# An antibody Fv against a SPOR domain-containing protein

The starting design was an antibody Fv modelled against a SPOR domain-containing protein from Comamonadaceae. Its heavy chain lay mainly along a target helix, while its light chain met the loop leading into that helix. Structures and outcomes alike were computed predictions, and no binding was measured.

Target (possibly a single domain): MTSNANNHSIAIGKYLVSPFSRQLADGQYAASVSIRSGRGSASTDRVMRFKGSFFSENAAHLYAREQGLVWVSESRQPAASRMSLAC

Starting design: VH: DVKLVESGGGLVKPGGSLKLSCAASGFTLSSYFMSWVRQTPEKRLEWVAIIFMLSGEKYYSDSVKGRFTISRDNAKNTLYLQMSSLKSEDTAMYYCTRIDLFPFEDKLKYYWGQGTSVTVSS VL: DIQMTQSPASLSASVGETVTITCRASGNVNDQVAWYQQKQGKSPQLLVYNADNLADGVPSRFSGSGSGTQYSLKINSLQPEDFGSYYCQHLLLDRSTFGGGTKLEIK

The predicted pose of the binder on its target:
Amino acid sequence: MTSNANNHSIAIGKYLVSPFSRQLADGQYAASVSIRSGRGSASTDRVMRFKGSFFSENAAHLYAREQGLVWVSESRQPAASRMSLAC
Amino acid sequence: DVKLVESGGGLVKPGGSLKLSCAASGFTLSSYFMSWVRQTPEKRLEWVAIIFMLSGEKYYSDSVKGRFTISRDNAKNTLYLQMSSLKSEDTAMYYCTRIDLFPFEDKLKYYWGQGTSVTVSS
Amino acid sequence: DIQMTQSPASLSASVGETVTITCRASGNVNDQVAWYQQKQGKSPQLLVYNADNLADGVPSRFSGSGSGTQYSLKINSLQPEDFGSYYCQHLLLDRSTFGGGTKLEIK
């Protein structure tokens, strides 16, 4: 079940950024993010699986969300500045 | 040209408070993971705190949790460490750091300031 | 928390020698290990991350290795500029611990 991801997804323009975490055997957490754009059969979905791990599940989710937002910001304005969505 | 300049260190008595600043230039501070690391007189390195980039979520080592607060002022492009209930074991050089993650290149960069000295002594 | 037990605490070696510094973790750290060099009067500088990835600009005579709970930094053919202190770190973004350090002195 992936119920914990529903509270951390965020829509930015045409993109939907959905973070995921997975608990590892040692109790730490791995992070990944799905970045979806478009609708129906015209949609695209990019999944990035991040190397490294996190002590807490919340940190894994926030990292994944933040990296997804950076990717969206750089795809829209790659030469100027990062999109400061939280600021 | 990434530059991190710490200030605000000094001598303080046990139980006192002190606020450290880290002026960032060459980048927008809220777009990066920012942290504090300290080095004791015995030359041990200790991670202190981190503030996550966009969200601003904060994590602390157990030794400082409840006594220290990491924060940022995006308008001044400045990172802070508010220290309260200071103890002698908090005596250290405090470094401001920036951590760059490059997921597609599988690279990591780590930027350090020059440090600011804090002495907690009677 | 994972403790990083670094050894030796100090080490003397001659230019041209090869040295190895070790770090033992109190539990599995899944290769989340970094190594730092600190020259006297300077802040630490990253040498290795993820156990065996060399940071940009670090000479190839440095190498990291290990898995599970045992990790090592190896310096081949020591140069005069290599003296200073070395630290290992269990590096998670939301939690991190350092080894106790190794002071490397060149004879």

Binder residues carry H: or L: for the heavy or light chain, and target residues have no prefix. Numbering is sequential along each chain and follows no antibody scheme.

Along the helix, H:F52 rested on A59, L62, Y63 and E66, with H:F33, H:L101 and L:L93 also gathered around Y63. H:S55 hydrogen-bonded to E66, and H:Y59 to N58 and the A59 backbone. In CDR-H3, H:P103 met F50 and Q67, H:F104 lay against M48 and W71, and H:D106 formed a salt bridge with K51. CDR-L3 covered F54 and F55, with L:D94 hydrogen-bonding to F55 and S56.

## The helix face and the neighbouring loop

With H:S55D in CDR-H2, the binder was predicted to bind less tightly than the starting design. The serine had hydrogen-bonded to E66 through both backbone and side chain. The aspartate instead formed a salt bridge with R65, and the binder shifted, taking H:F52 off Y63. Repulsion from E66 probably outweighed the new ion pair, and the substitution was dropped.

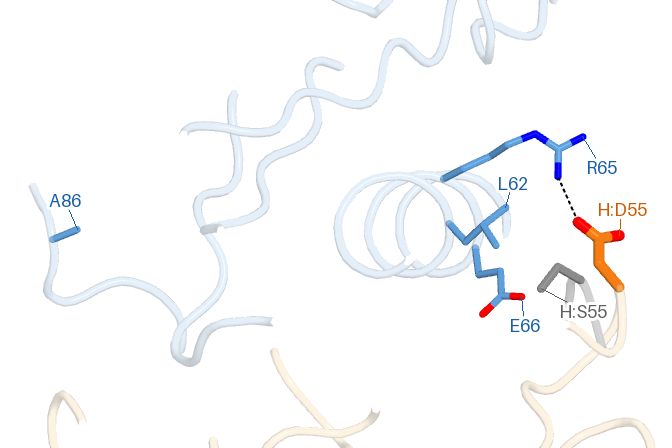
H:S55D is shown near L62, R65, E66 and A86, with the old side chain gray, the new one orange and target residues blue. In every panel, a dashed line is a polar contact in that particular model; the discussion ignores those that don't recur across predictions.

The L:Q32N candidate was expected to bind about as tightly as the starting design. The shorter amide in CDR-L1 still lay against G52 and added a hydrogen bond to S53. That bond brought no evident benefit, perhaps because it only replaced one with water. The starting design remained the best design so far.

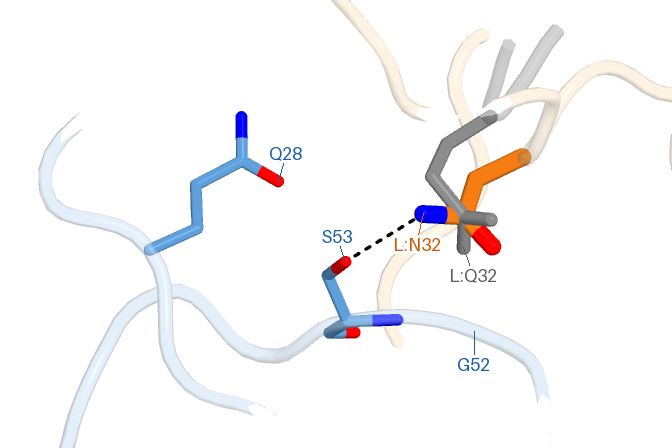
L:Q32N is shown beside Q28, G52 and S53.

The pair H:Y32L and H:F33T in CDR-H1 seemed to hurt predicted binding badly. H:Y32 had made no consistent target contact, whereas H:F33 had rested on Y63. The candidate could not be placed reliably on the target, so its contacts were unknown. Losing the ring against Y63 was a plausible cause, but the other substitution could have disturbed the loop's shape. Neither was kept.

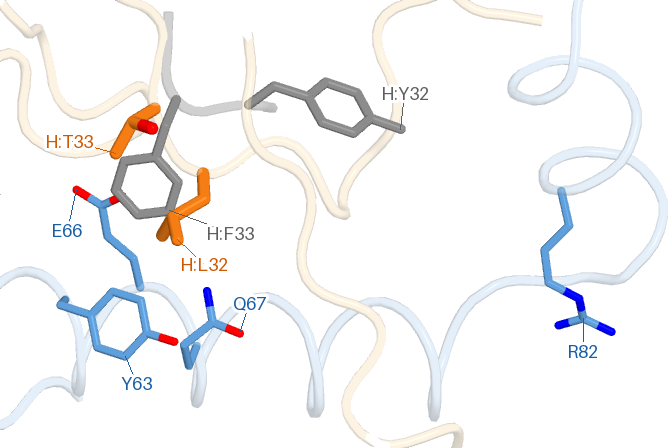
H:Y32L and H:F33T are shown with Y63, E66, Q67 and R82.

H:L101I in CDR-H3 counted as a winner for predicted binding. Leucine and isoleucine both sat against Y63, so the contacts did not explain the gain. Branching closer to the backbone may have improved the fit or steadied the loop. This candidate became the best design so far.

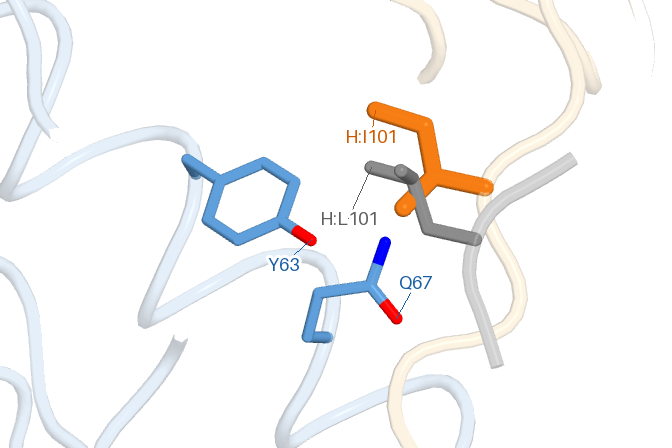
H:L101I is shown next to Y63 and Q67.

The binder was next modified by H:F33Y, and its predicted affinity rose. The ring stayed on Y63 and now also touched E66, while the tyrosine hydrogen-bonded to E66 and Q67. Nearby, H:F52 lost contact with Y63, H:L54 with L69 and H:S55 with L62. A hydroxyl on the ring apparently suited this patch, where aromatic and polar side chains sat together. H:F33Y was carried forward with H:L101I.

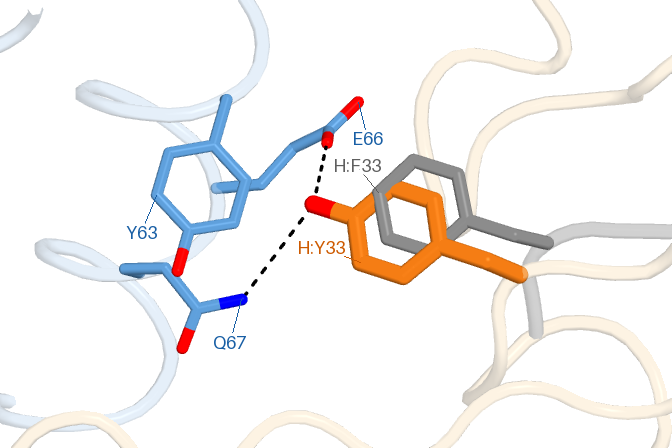
H:F33Y is shown against Y63, E66 and Q67.

## The light chain around S53 and F55

With L:N30K and L:R95P, the binder was predicted to bind far less tightly than the best design so far. L:N30 in CDR-L1 had been hydrogen-bonding to D26, and L:R95 in CDR-L3 had lain against F55. No dependable binding arrangement emerged for the candidate. Lysine could in principle pair with D26, and proline could distort CDR-L3, but their effects could not be separated. Both were discarded.

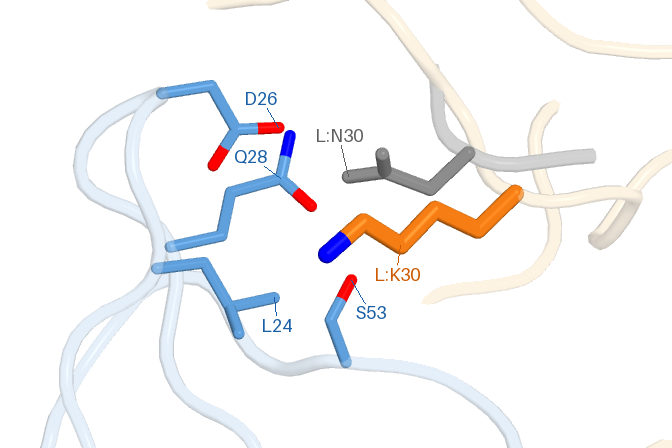
L:N30K is shown near L24, D26, Q28 and S53, with the candidate laid onto the earlier design's pose.

The candidate carrying L:N50D and L:L92S was expected to bind more tightly than the best design so far. In CDR-L2, L:N50 had lacked a stable contact, and the aspartate only grazed K51, although the charges were complementary. In CDR-L3, L:L92 had touched Q28, F54 and F55; the serine kept F55 and hydrogen-bonded to the S53 backbone.

Elsewhere, H:E57 gained a hydrogen bond to N58 and L:I2 reached F55, while H:E105 came near the similarly charged E74. The bonds from H:Y33 to Q67 and from L:N30 to D26 disappeared. A small polar residue may have fitted the target loop better, or the added charge may have helped. Neither substitution was tested alone, and both were carried forward.

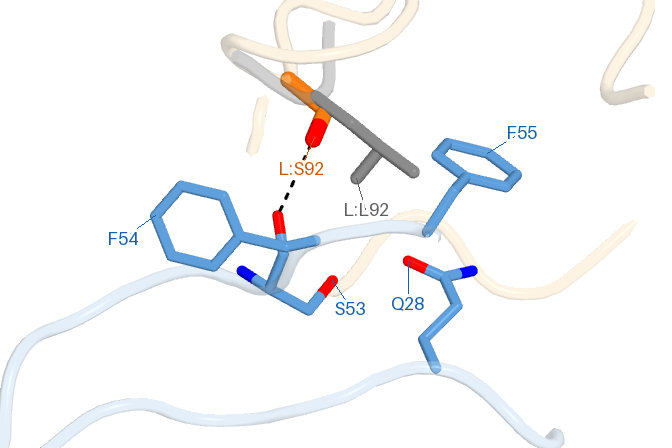
L:L92S is shown among Q28, S53, F54 and F55.

## CDR-H2 and CDR-L3 on either side of Y63

H:M53N in CDR-H2 seemed to do great harm to modelled binding. The methionine had rested against E66, and the asparagine hydrogen-bonded to it instead. The binder moved: H:Y33 left Y63, H:F52 left E66, and H:S55 lost its own bond to E66. New contacts from H:D106 to F50 and the K51 backbone apparently did not make up for the disruption along the helix. The methionine stayed.

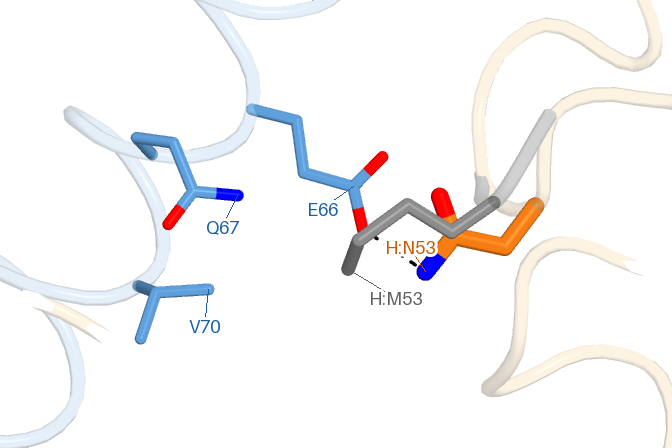
H:M53N is shown with E66, Q67 and V70.

L:L93S was a loser for predicted binding, by a wide margin. The leucine had spanned F54 in the target loop and Y63 in the helix, whereas the serine reached only F54. H:F52 regained Y63, but the hydrogen bonds from H:E57 to N58 and from L:N28 to D26 were lost. Unlike the preceding position, this one probably needed hydrophobic bulk to bridge the aromatic rings, and the leucine was retained.

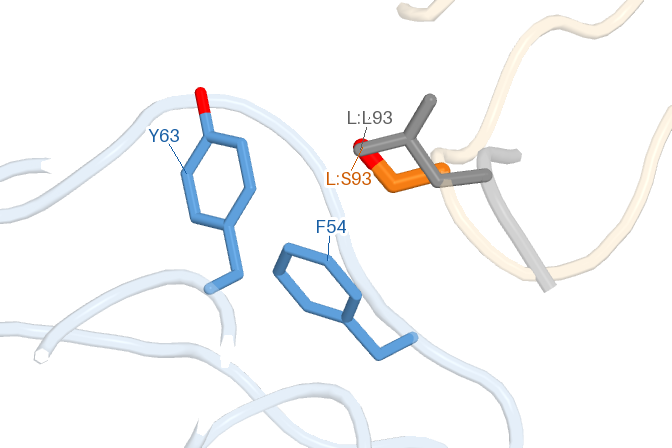
L:L93S is shown beside F54 and Y63.

When the binder was modified by L:D94S, its computed affinity fell sharply. The aspartate had nestled against F54, F55 and A59, hydrogen-bonding to the backbone of F55 and S56 and to the S56 side chain. Serine only brushed these residues. A carboxylate can accept several hydrogen bonds near the start of a helix, and serine presumably lacked the reach and charge to replace it. The substitution was dropped.

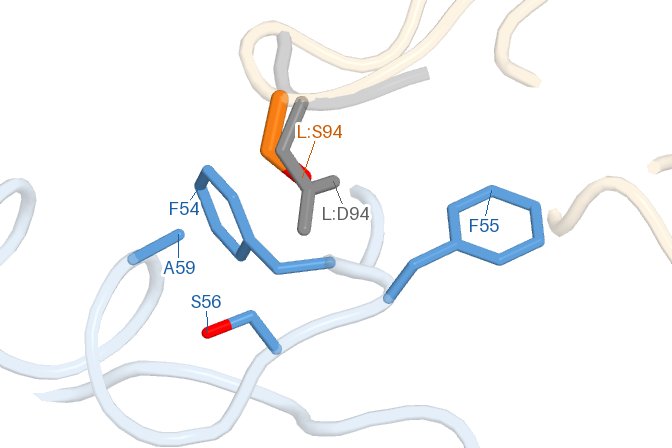
L:D94S is shown with F54, F55, S56 and A59.

With H:F52W, the binder appeared in the prediction to bind less tightly. The larger ring kept A59 and L62 and reached F54 and Y63, but gave up E66. Although other residues gained hydrogen bonds to E66 and Q67, H:E57 and H:Y59 lost theirs to N58, and H:Y59 also lost its bond to the A59 backbone. The extra bulk may have unsettled contacts at the start of the helix. Phenylalanine was kept.

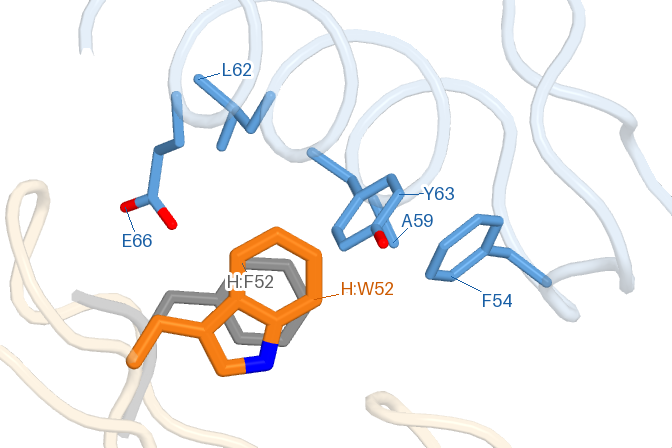
H:F52W is shown against F54, A59, L62, Y63 and E66.

## The target loop from F50 to S56

The candidate with H:G26D and H:D106T was expected to bind far more weakly than the best design so far. Neither glycine nor aspartate at the CDR-H1 position made lasting contact with the target. In CDR-H3, threonine lay against F50 and K51 but could not replace the salt bridge to K51, and H:P103 and H:F104 both left Q67. The lost charge pair was a likely cause, though replacing glycine could also have strained CDR-H1. Neither substitution was adopted.

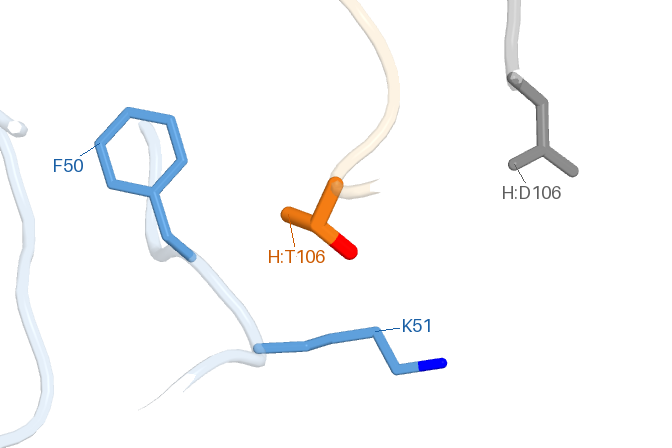
H:D106T is shown near F50 and K51, with the old binder laid onto the new pose.

Together, L:Q32N and L:R95L seemed to hurt predicted binding. By now L:Q32 was hydrogen-bonding to the backbone and side chain of S53; asparagine kept those bonds and the G52 contact, but no longer packed against S53. Leucine touched F55 as arginine had. Further away, H:E57 lost its bond to N58 and H:F104 left Q67. The earlier neutral result for L:Q32N cast suspicion on L:R95L, but that result came from a different background. Both were set aside.

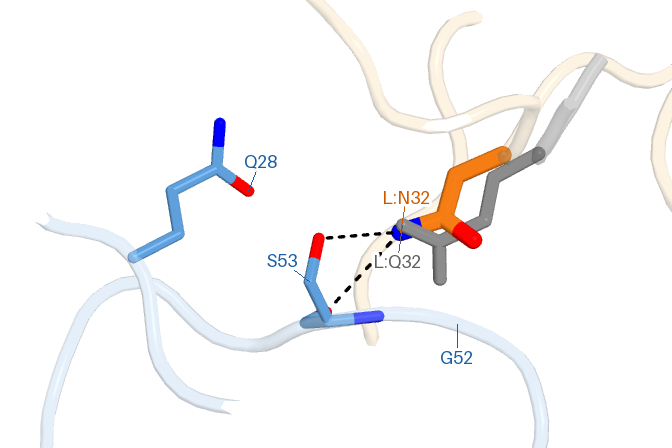
L:Q32N is shown with Q28, G52 and S53.

The combination of H:F104M and L:D94M counted as a heavy loser for predicted binding. H:F104 had covered M48, F50, Q67 and W71, while L:D94 had supplied the hydrogen bonds to F55 and S56. The candidate's position on the target was too uncertain to assign contacts. Methionine offered neither a flat ring nor a carboxylate, so either substitution could have been responsible, and neither was kept.

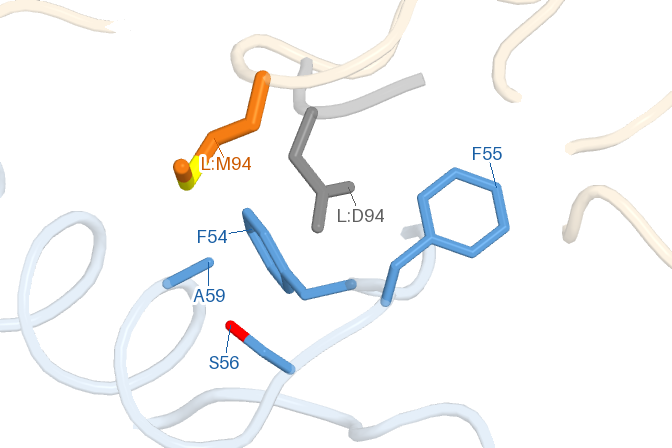
L:D94M is shown near F54, F55, S56 and A59.

The binder was modified by L:D94H alone, and its predicted affinity fell steeply. The aspartate's well-defined bonds to F55 and S56 gave way to a complex that could not be modelled with confidence. Histidine is bulkier and carries no negative charge. Taken with the serine result, this suggested that the site depended on aspartate's size and charge, and that polarity alone was insufficient. The aspartate stayed.

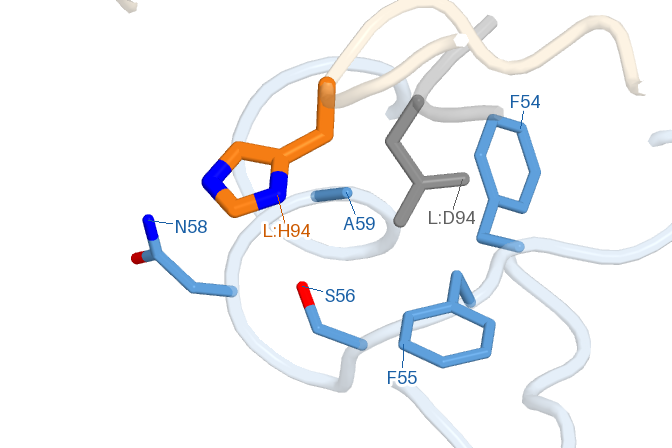
L:D94H is shown with F54, F55, S56, N58 and A59.

## The whole interface

The best design overall carried H:F33Y, H:L101I, L:N50D and L:L92S. It was predicted to bind far better than the starting design, and its interface was modelled with confidence.

Final design: VH: DVKLVESGGGLVKPGGSLKLSCAASGFTLSSYYMSWVRQTPEKRLEWVAIIFMLSGEKYYSDSVKGRFTISRDNAKNTLYLQMSSLKSEDTAMYYCTRIDIFPFEDKLKYYWGQGTSVTVSS VL: DIQMTQSPASLSASVGETVTITCRASGNVNDQVAWYQQKQGKSPQLLVYDADNLADGVPSRFSGSGSGTQYSLKINSLQPEDFGSYYCQHLSLDRSTFGGGTKLEIK

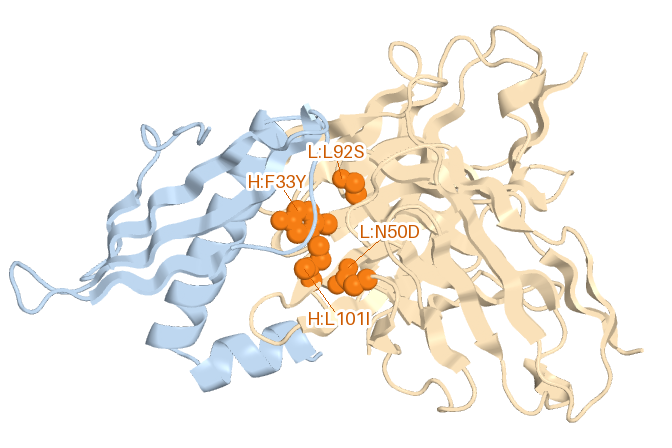
The final complex is shown with the target pale blue, the binder pale orange and the side chains that differ from the start as orange spheres.

Along the helix, the predictions favored hydrophobic packing around Y63 and neutral partners for E66. That meant tyrosine at H:33, isoleucine at H:101 and leucine at L:93, with phenylalanine at H:52, methionine at H:53 and serine at H:55.

Along the target loop, the clearest preference was for aspartate at L:94, bonded to F55 and S56. Paired substitutions gave less direct support for an acidic residue at H:106 opposite K51, an aromatic ring at H:104 against M48, F50 and W71, arginine at L:95, and serine at L:92 together with aspartate at L:50.

The predictions argued against a negative charge at H:55, a larger ring at H:52, small polar residues at H:53 or L:93, and every replacement tried at L:94. They also gave little reason to pursue a new hydrogen bond or salt bridge at the cost of shifting the binder along the helix.